Nanobody substitutions against the peptide chaperone PqqD

The nanobody covered a mostly helical surface of PqqD, along with an adjoining strand and loops, where hydrophobic side chains lay among charged ones. PqqD, here from Actinomycetes, is a peptide chaperone in pyrroloquinoline quinone biosynthesis.

Target sequence: MDSTDRPRLARHVRMTFCRTRQRHILQRPETVVVLNGSGADILALCDGRHTVAEIVAELGARYGTVPGDEVRRFLTRLVARRCVELTHG

Starting nanobody: EVQLAESGGGLVEPGGSLRLSCAASGRYFSFYDYGWGRQAPGKQRELVATITSKGITNYVDSVKGRFTISRDNAKNTVYLQMNSLKPEDTAVYYCNADLDFLPDDSRSSWGQGTQVTVSS

This is the structural model for those sequences.
Amino acid sequence: MDSTDRPRLARHVRMTFCRTRQRHILQRPETVVVLNGSGADILALCDGRHTVAEIVAELGARYGTVPGDEVRRFLTRLVARRCVELTHG
Amino acid sequence: EVQLAESGGGLVEPGGSLRLSCAASGRYFSFYDYGWGRQAPGKQRELVATITSKGITNYVDSVKGRFTISRDNAKNTVYLQMNSLKPEDTAVYYCNADLDFLPDDSRSSWGQGTQVTVSS
């Protein structure tokens, strides 16, 4: 995953808060993906307009230090699950 | 990696209170979820309270209303306020950090533990 990629949630995926699980989830037609930690905050910036570099910078403005490798790992795993799509920037 | 150091355990009478602290070393404290587990003699470790990076808390029924988990991101510290303690709360209490944004990737870390004993 390159720092210039522009991630977004896939068209059939929605992020919502699940009261039963007390966690944010990604809802797909047949499955649910549960999110921990700042995963929901990362995905809230995934609008297809921000690059990965811009997402990391925005999180840095909010949190001071950002685990950029873990952010990329997380997004790469969600691309593999077809929950996130990339557009070339 | 995260290193976790618990403190605040001790001997207390039934009905008493204790406040446990967990100092987390390492970077990125505010990005992760934390929790407290406990292990009583002869029992499996159980997670009793959790707090997400956004401050959302969850408790097992046996401690709900009596225990309060909190976090201070400025101090890289997680707390467990334990009120109305009962003998069945006697256990080693462990701080827990969940280092992954996806739970099925389970990269968690546990501290060394602090003993809590509730006895008359």
């Amino acid at each position: 995953m390159d720092s210039t990629d522009r991630p977004r949630l896939a068209r059939h995926v929605r992020m919502t808060f699940c009261r039963t699980r007390q966690r944010h989830i990604l809802q797909r037609p047949e499955t649910v993906v549960v999110l921990n930690g700042s995963g929901a905050d990362i995905l809230a910036l995934c609008d297809g307009r921000h690059t990965v570099a811009e997402i990391v910078a925005e999180l840095g403005a909010r949190y001071g230090t950002v685990p950029g490798d873990e952010v990329r790992r997380f997004l790469t795993r969600l691309v593999a699950r077809r929950c996130v799509e990339l557009t070339h920037g | 990696e995260v290193q976790l150091a618990e403190s605040g355990g001790g001997l207390v009478e039934p009905g008493g209170s204790l406040r446990l602290s967990c100092a987390a070393s390492g970077r990125y404290f505010s990005f992760y979820d934390y929790g407290w587990g406990r292990q009583a003699p002869g029992k499996q470790r159980e997670l009793v309270a959790t707090i997400t990076s956004k401050g959302i808390t969850n408790y097992v029924d046996s401690v709900k209303g009596r225990f309060t988990i909190s976090r201070d991101n400025a101090k890289n510290t997680v707390y467990l306020q334990m009120n109305s303690l009962k003998p069945e709360d006697t256990a080693v209490y462990y701080c827990n950090a969940d280092l992954d944004f996806l739970p099925d990737d389970s990269r968690s870390s546990w501290g060394q533990g602090t003993q809590v004993t509730v006895s008359s």

All structures and outcomes were computed, not measured, with each effect judged by comparing predicted interfaces. Residues are numbered sequentially along each chain, not by an antibody scheme. Each round altered the incumbent, the best design so far, and was compared with it.

Round 1 combined Y28H and F31L in CDR1. Tyr28 had rested on the target's Thr65, Val66 and Pro67, and Phe31 on Ser38, Tyr63, Val66 and Pro67. The pair ranked about level and was not kept. His28 covered the same loop and hydrogen-bonded to Thr65, while Leu31 lost Val66 but added a backbone bond to Ser38. Gains and losses may have cancelled.

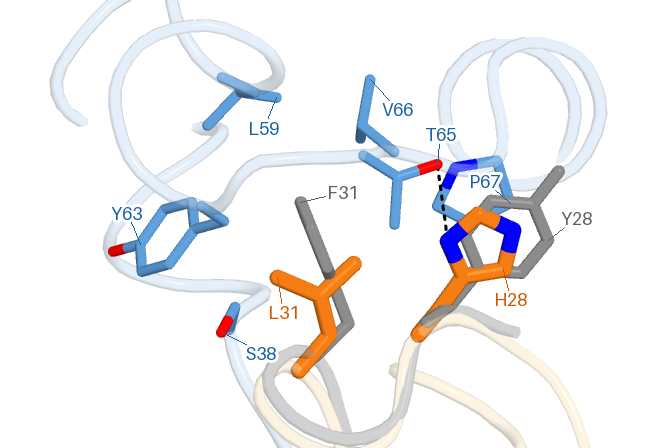
F31L and Y28H near the target's Ser38, Tyr63 and Thr65 to Pro67, with old side chains gray, new ones orange and target residues blue. In every panel, a dashed line is a polar contact in that particular model; the discussion ignores those that don't recur across predictions.

Round 2 made P103A in CDR3, where the proline had touched the target's Val34 and Asn36. The modelled interaction got stronger, and this design became the incumbent. Ala103 stayed against Val34 and formed a backbone-to-backbone hydrogen bond with it. Proline lacks an amide hydrogen, so replacing it probably let the loop pair with the target's strand.

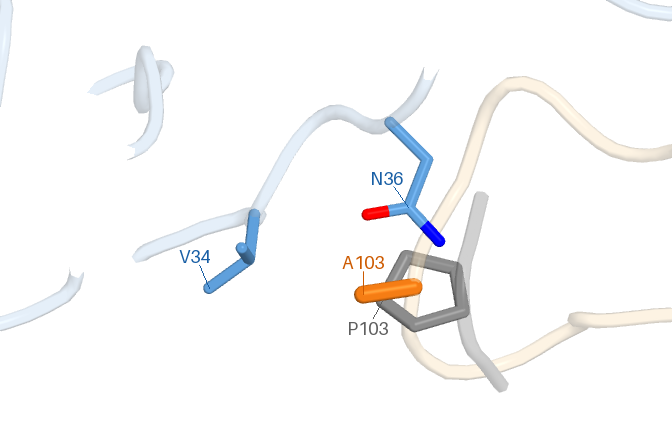
P103A beside the target's Val34 and Asn36.

Round 3 tested N58A in CDR2, at an asparagine now lying against the target's Gln22. The ranking hardly moved, and Asn58 stayed. Alanine made no steady contact, suggesting that this peripheral touch mattered little.

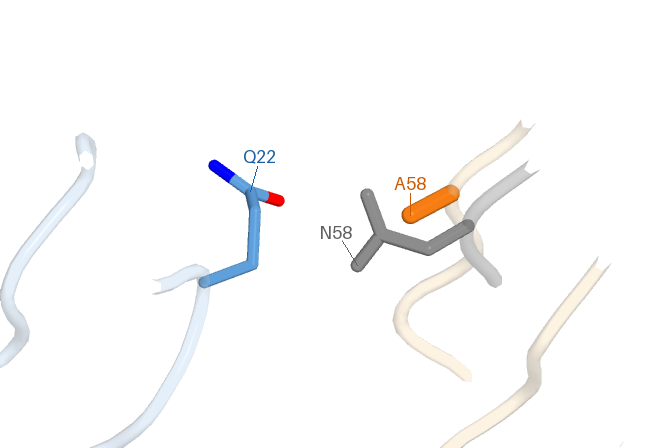
N58A with the target's Gln22.

Round 4 paired D100E and S106H in CDR3. Asp100 had formed salt bridges with the target's Arg73 and Arg77, while Ser106 grazed Asn36. The design came out behind and was dropped. Glu100 kept only Arg73, His106 found no steady partner, and the binder's Phe31, Phe101 and Leu102 each lost contact. The loop may have shifted, though neither substitution could be blamed alone.

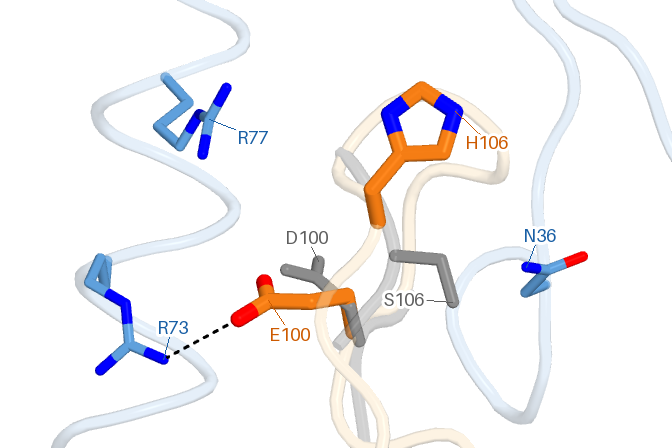
D100E and S106H with the target's Asn36, Arg73 and Arg77.

Round 5 tried F31V, replacing the ring that lay on the target's Ser38, Tyr63, Val66 and Pro67. The prediction was essentially unchanged, so Phe31 remained. Valine kept the backbone bonds to Ser38 and still reached Tyr63 and Pro67. As with leucine earlier, a smaller hydrophobic residue seemed sufficient.

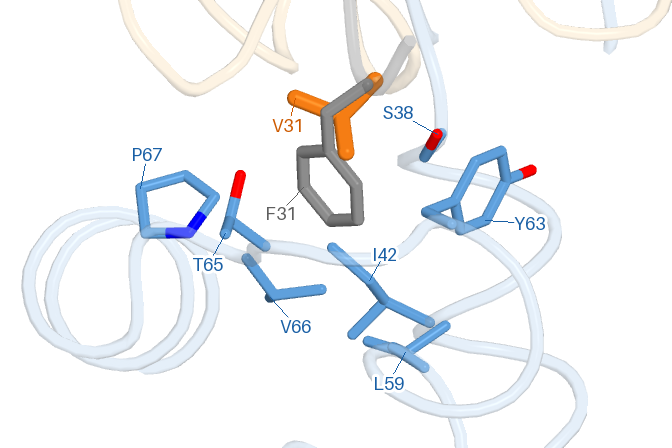
F31V among the target's Ser38, Tyr63, Val66 and Pro67.

In round 6, D98I replaced a CDR3 aspartate that hydrogen-bonded to the target's Asn36. It ranked about the same and was set aside. Isoleucine lay against Asn36 instead, so nonpolar contact may have made up for the hydrogen bond.

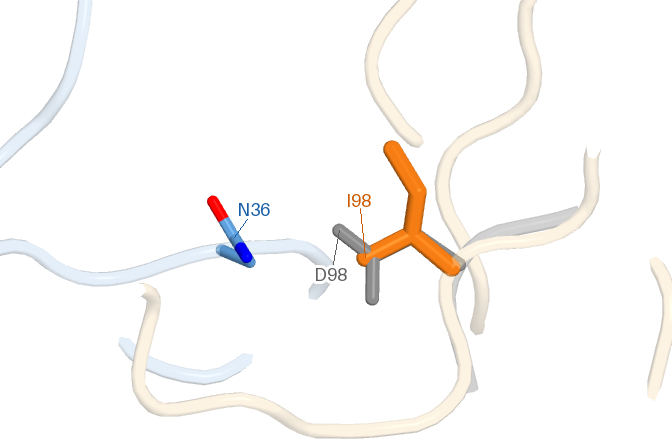
D98I next to the target's Asn36.

Round 7 made S106T, at the serine that only brushed the target's Asn36. Neither design came out ahead, and the incumbent stood. Threonine had no steady contact, consistent with a position outside the main interface. The binder's Asp100 lost its bridge to Arg77 at no evident cost.

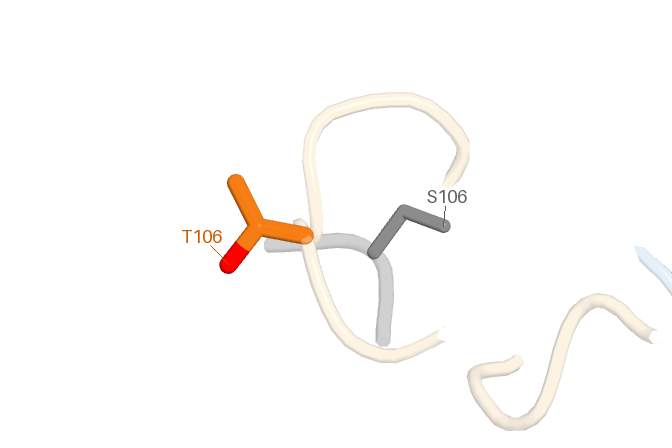
S106T, with the old binder laid onto the new pose and no target residue close enough to draw.

Round 8 combined K54R in CDR2 with D105E in CDR3. Lys54 had formed a salt bridge with the target's Asp41, and Asp105 with Arg77 and Arg81. The design ranked better and became the incumbent. Arg54 kept its bridge and lay more fully against Asp41, despite nearing the like-charged Arg62, while Glu105 bridged only Arg77. Elsewhere, the binder's Ser53 gained hydrogen bonds to Asp41 and Tyr63, and its Tyr32 to Glu70, although Phe31, Asp100 and Phe101 each lost contact. The new polar network may explain the gain, but neither substitution was tested alone.

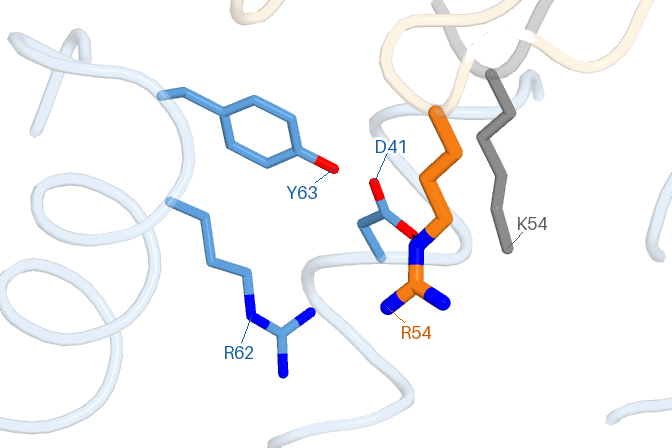
K54R with the target's Asp41, Arg62 and Tyr63.

Round 9 introduced F101P. This CDR3 phenylalanine had nestled among the target's Ser38, Gly39, Ile42, Glu70 and Phe74, its backbone bonded to Asn36. The modelled interaction got weaker, and Phe101 was retained. Proline preserved the backbone bond but touched only Ile42 and Phe74 of that group, and the binder's Tyr32 lost Glu70. The small ring probably left the space between the helices underfilled.

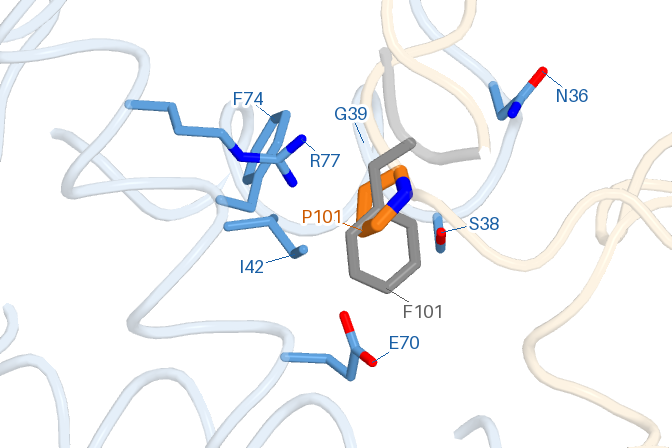
F101P among the target's Asn36, Ser38, Gly39, Ile42, Glu70 and Phe74.

Round 10 tested N58H, where the asparagine now only skimmed the target's Gln22. The ranking held steady, and the substitution was not adopted. Histidine made fuller contact with Gln22, but, as with alanine, contact there appeared to count for little.

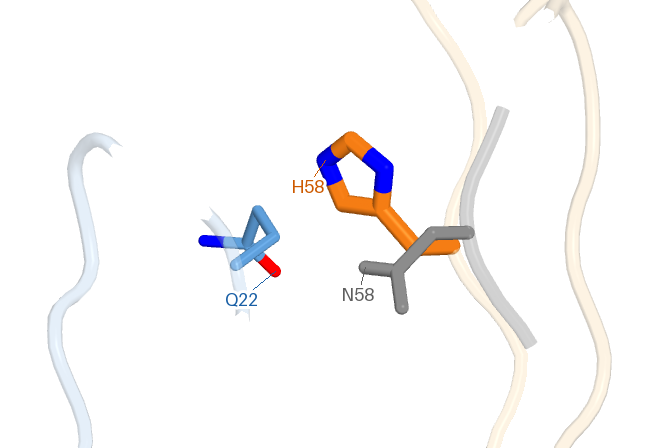
N58H beside the target's Gln22.

Round 11 made Y28I, at the tyrosine covering the target's Thr65, Val66 and Pro67. The design fell far behind in the prediction and was discarded. Isoleucine lost Val66, the binder's Ser53 lost its bond to Asp41, and its Arg107 lost a salt bridge with Glu70. Since histidine had been tolerated alongside F31L, a flat ring may be what seats CDR1 on this loop.

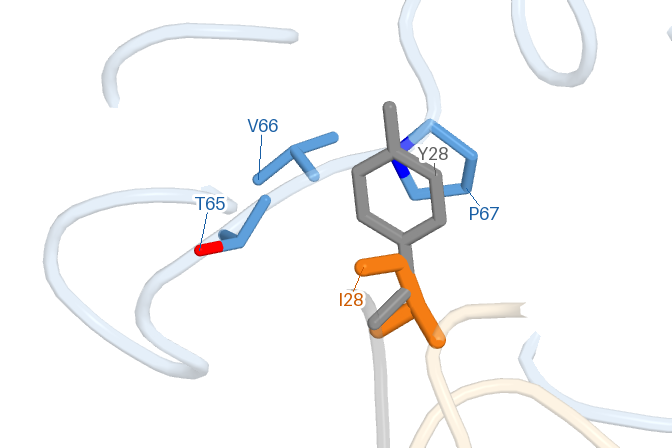
Y28I against the target's Thr65, Val66 and Pro67.

Round 12 brought S30G and Y32R into CDR1. Ser30 had touched the target's Tyr63, and Tyr32 had hydrogen-bonded to Glu70. Together they ranked worse, leaving the incumbent in place. Arg32 formed a salt bridge with Glu70, but Gly30 hardly reached Tyr63. The binder's Ser53 traded Asp41 and Tyr63 for Ser38, and its Asp98 lost a bridge to Arg23. These disruptions, from either substitution or both, may have outweighed the new charge pair.

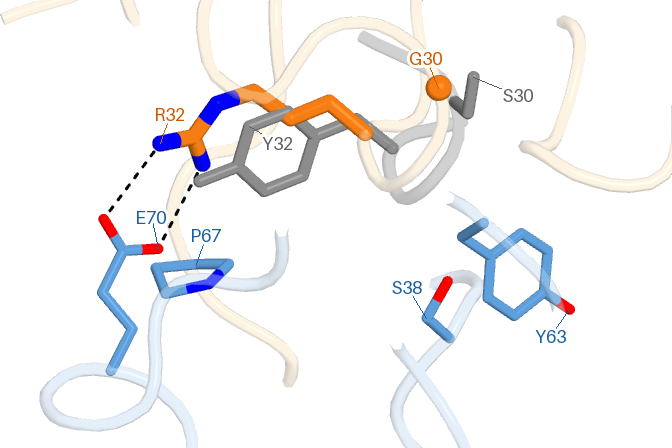
Y32R and S30G with the target's Ser38, Tyr63, Pro67 and Glu70.

Round 13 tried L102F, at a CDR3 leucine resting on the target's Phe74 and Leu78. A weaker modelled interaction resulted, and leucine stayed. The ring additionally reached Val33, Arg77 and Arg81, but the binder's Asp98 lost its Arg23 bridge and backbone bond to Asn36, and Tyr32 lost Glu70. The extra bulk probably displaced neighbouring polar contacts.

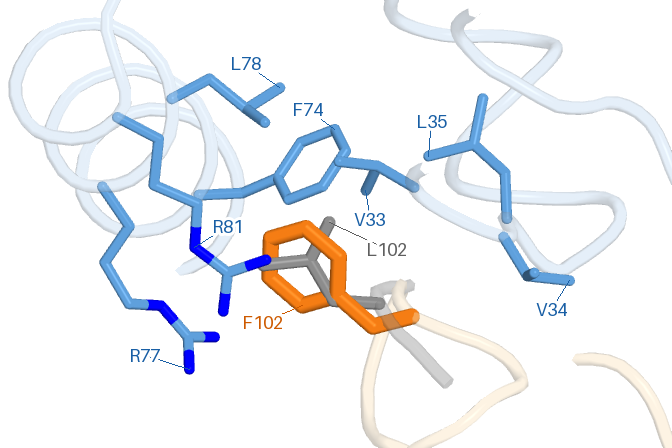
L102F among the target's Val33, Phe74, Arg77, Leu78 and Arg81.

Round 14 joined T52D in CDR2 to D104E in CDR3. Thr52 had no steady partner, and Asp104 formed a salt bridge with the target's Arg81. The pair came out behind and was not carried forward. Glu104 kept the bridge, Asp52 grazed Gly37, and the binder's Asp98 lost its backbone bond to Asn36. These small changes did not clearly explain the result.

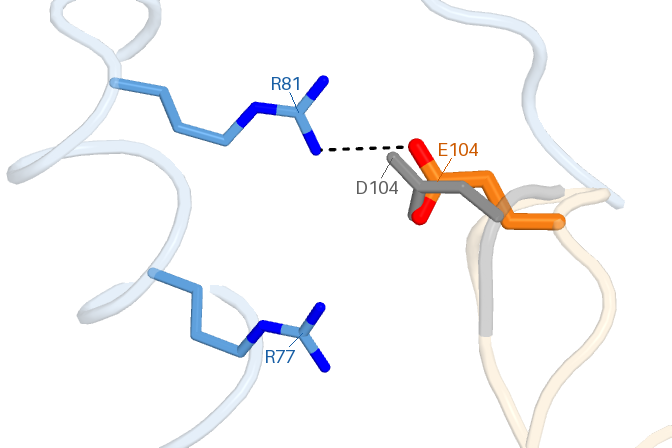
D104E with the target's Arg77 and Arg81.

In round 15, S53H replaced the CDR2 serine that hydrogen-bonded to the target's Asp41 and Tyr63. It ranked worse, so Ser53 was kept. Histidine preserved both bonds and added contact with Gly37 and Asp41. The contacts offered no explanation, though the ring may have crowded the site.

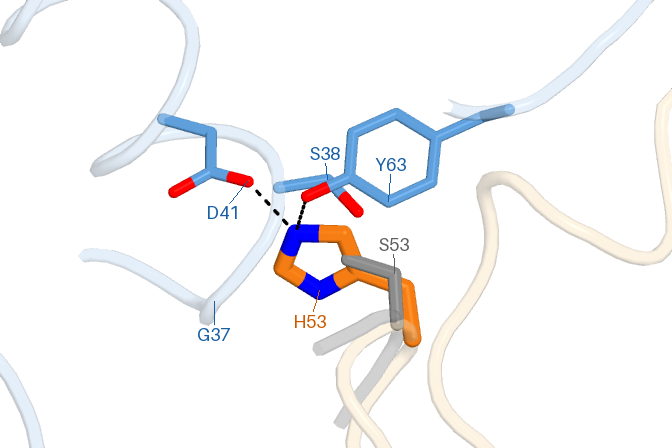
S53H near the target's Gly37, Ser38, Asp41 and Tyr63.

Round 16 made D98T. In this incumbent, Asp98 bridged to the target's Arg23 and hydrogen-bonded to Asn36 through both side chain and backbone. The modelled interaction weakened, and the substitution was rejected. Threonine merely lay against Asn36, and the binder's Tyr32 lost Glu70. Isoleucine had been tolerated before the Arg23 bridge appeared, so the aspartate's value probably depended on the surrounding design.

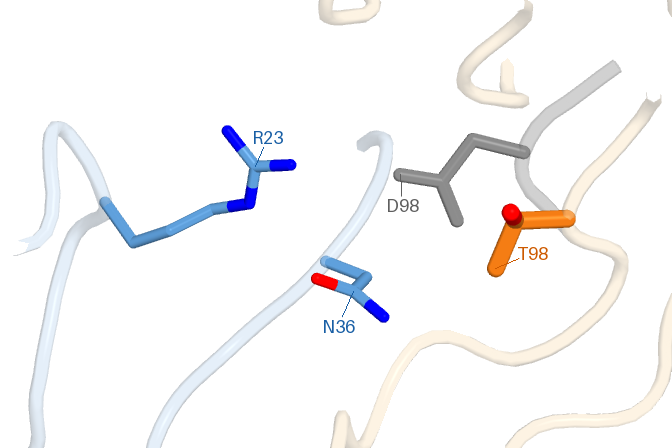
D98T with the target's Arg23 and Asn36.

The best design overall came from round 8 and carried P103A, K54R and D105E. It ranked far better than the start, with a moderately confident predicted interface.

Final nanobody: EVQLAESGGGLVEPGGSLRLSCAASGRYFSFYDYGWGRQAPGKQRELVATITSRGITNYVDSVKGRFTISRDNAKNTVYLQMNSLKPEDTAVYYCNADLDFLADESRSSWGQGTQVTVSS

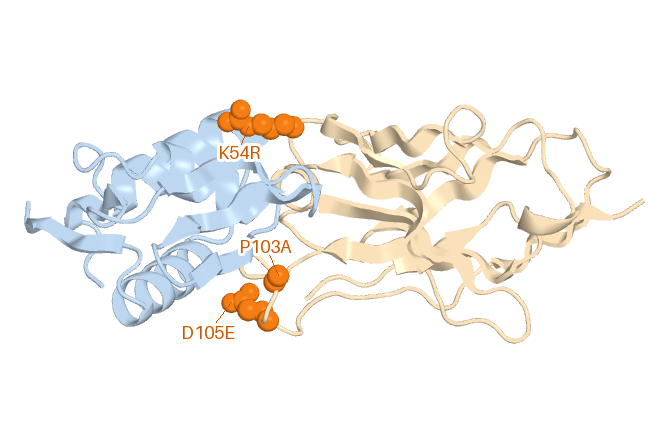
The final complex, with the target pale blue, the binder pale orange and side chains that differ from the start as orange spheres.

The predictions favored a binder with a flat ring at position 28 over the target's Thr65 to Pro67, phenylalanine at 101 against Ile42 and Phe74, and leucine at 102 against Phe74 and Leu78. At 103 they preferred alanine, its backbone free to pair with Val34. Position 31 accepted hydrophobic residues of several sizes, while 58 seemed unimportant and 106 tolerated threonine.

Around that core, the favored binder placed a small hydrogen-bonding residue at 53 and arginine at 54 by the target's Asp41, with Tyr32 and Arg107 facing Glu70. Acidic residues at 98, 104 and 105 met the target's Arg23, Arg81 and Arg77. The predictions disfavored isoleucine at 28 most strongly, and also proline at 101 or 103, threonine at 98, and bulkier rings at 53 or 102, even where those rings added contact.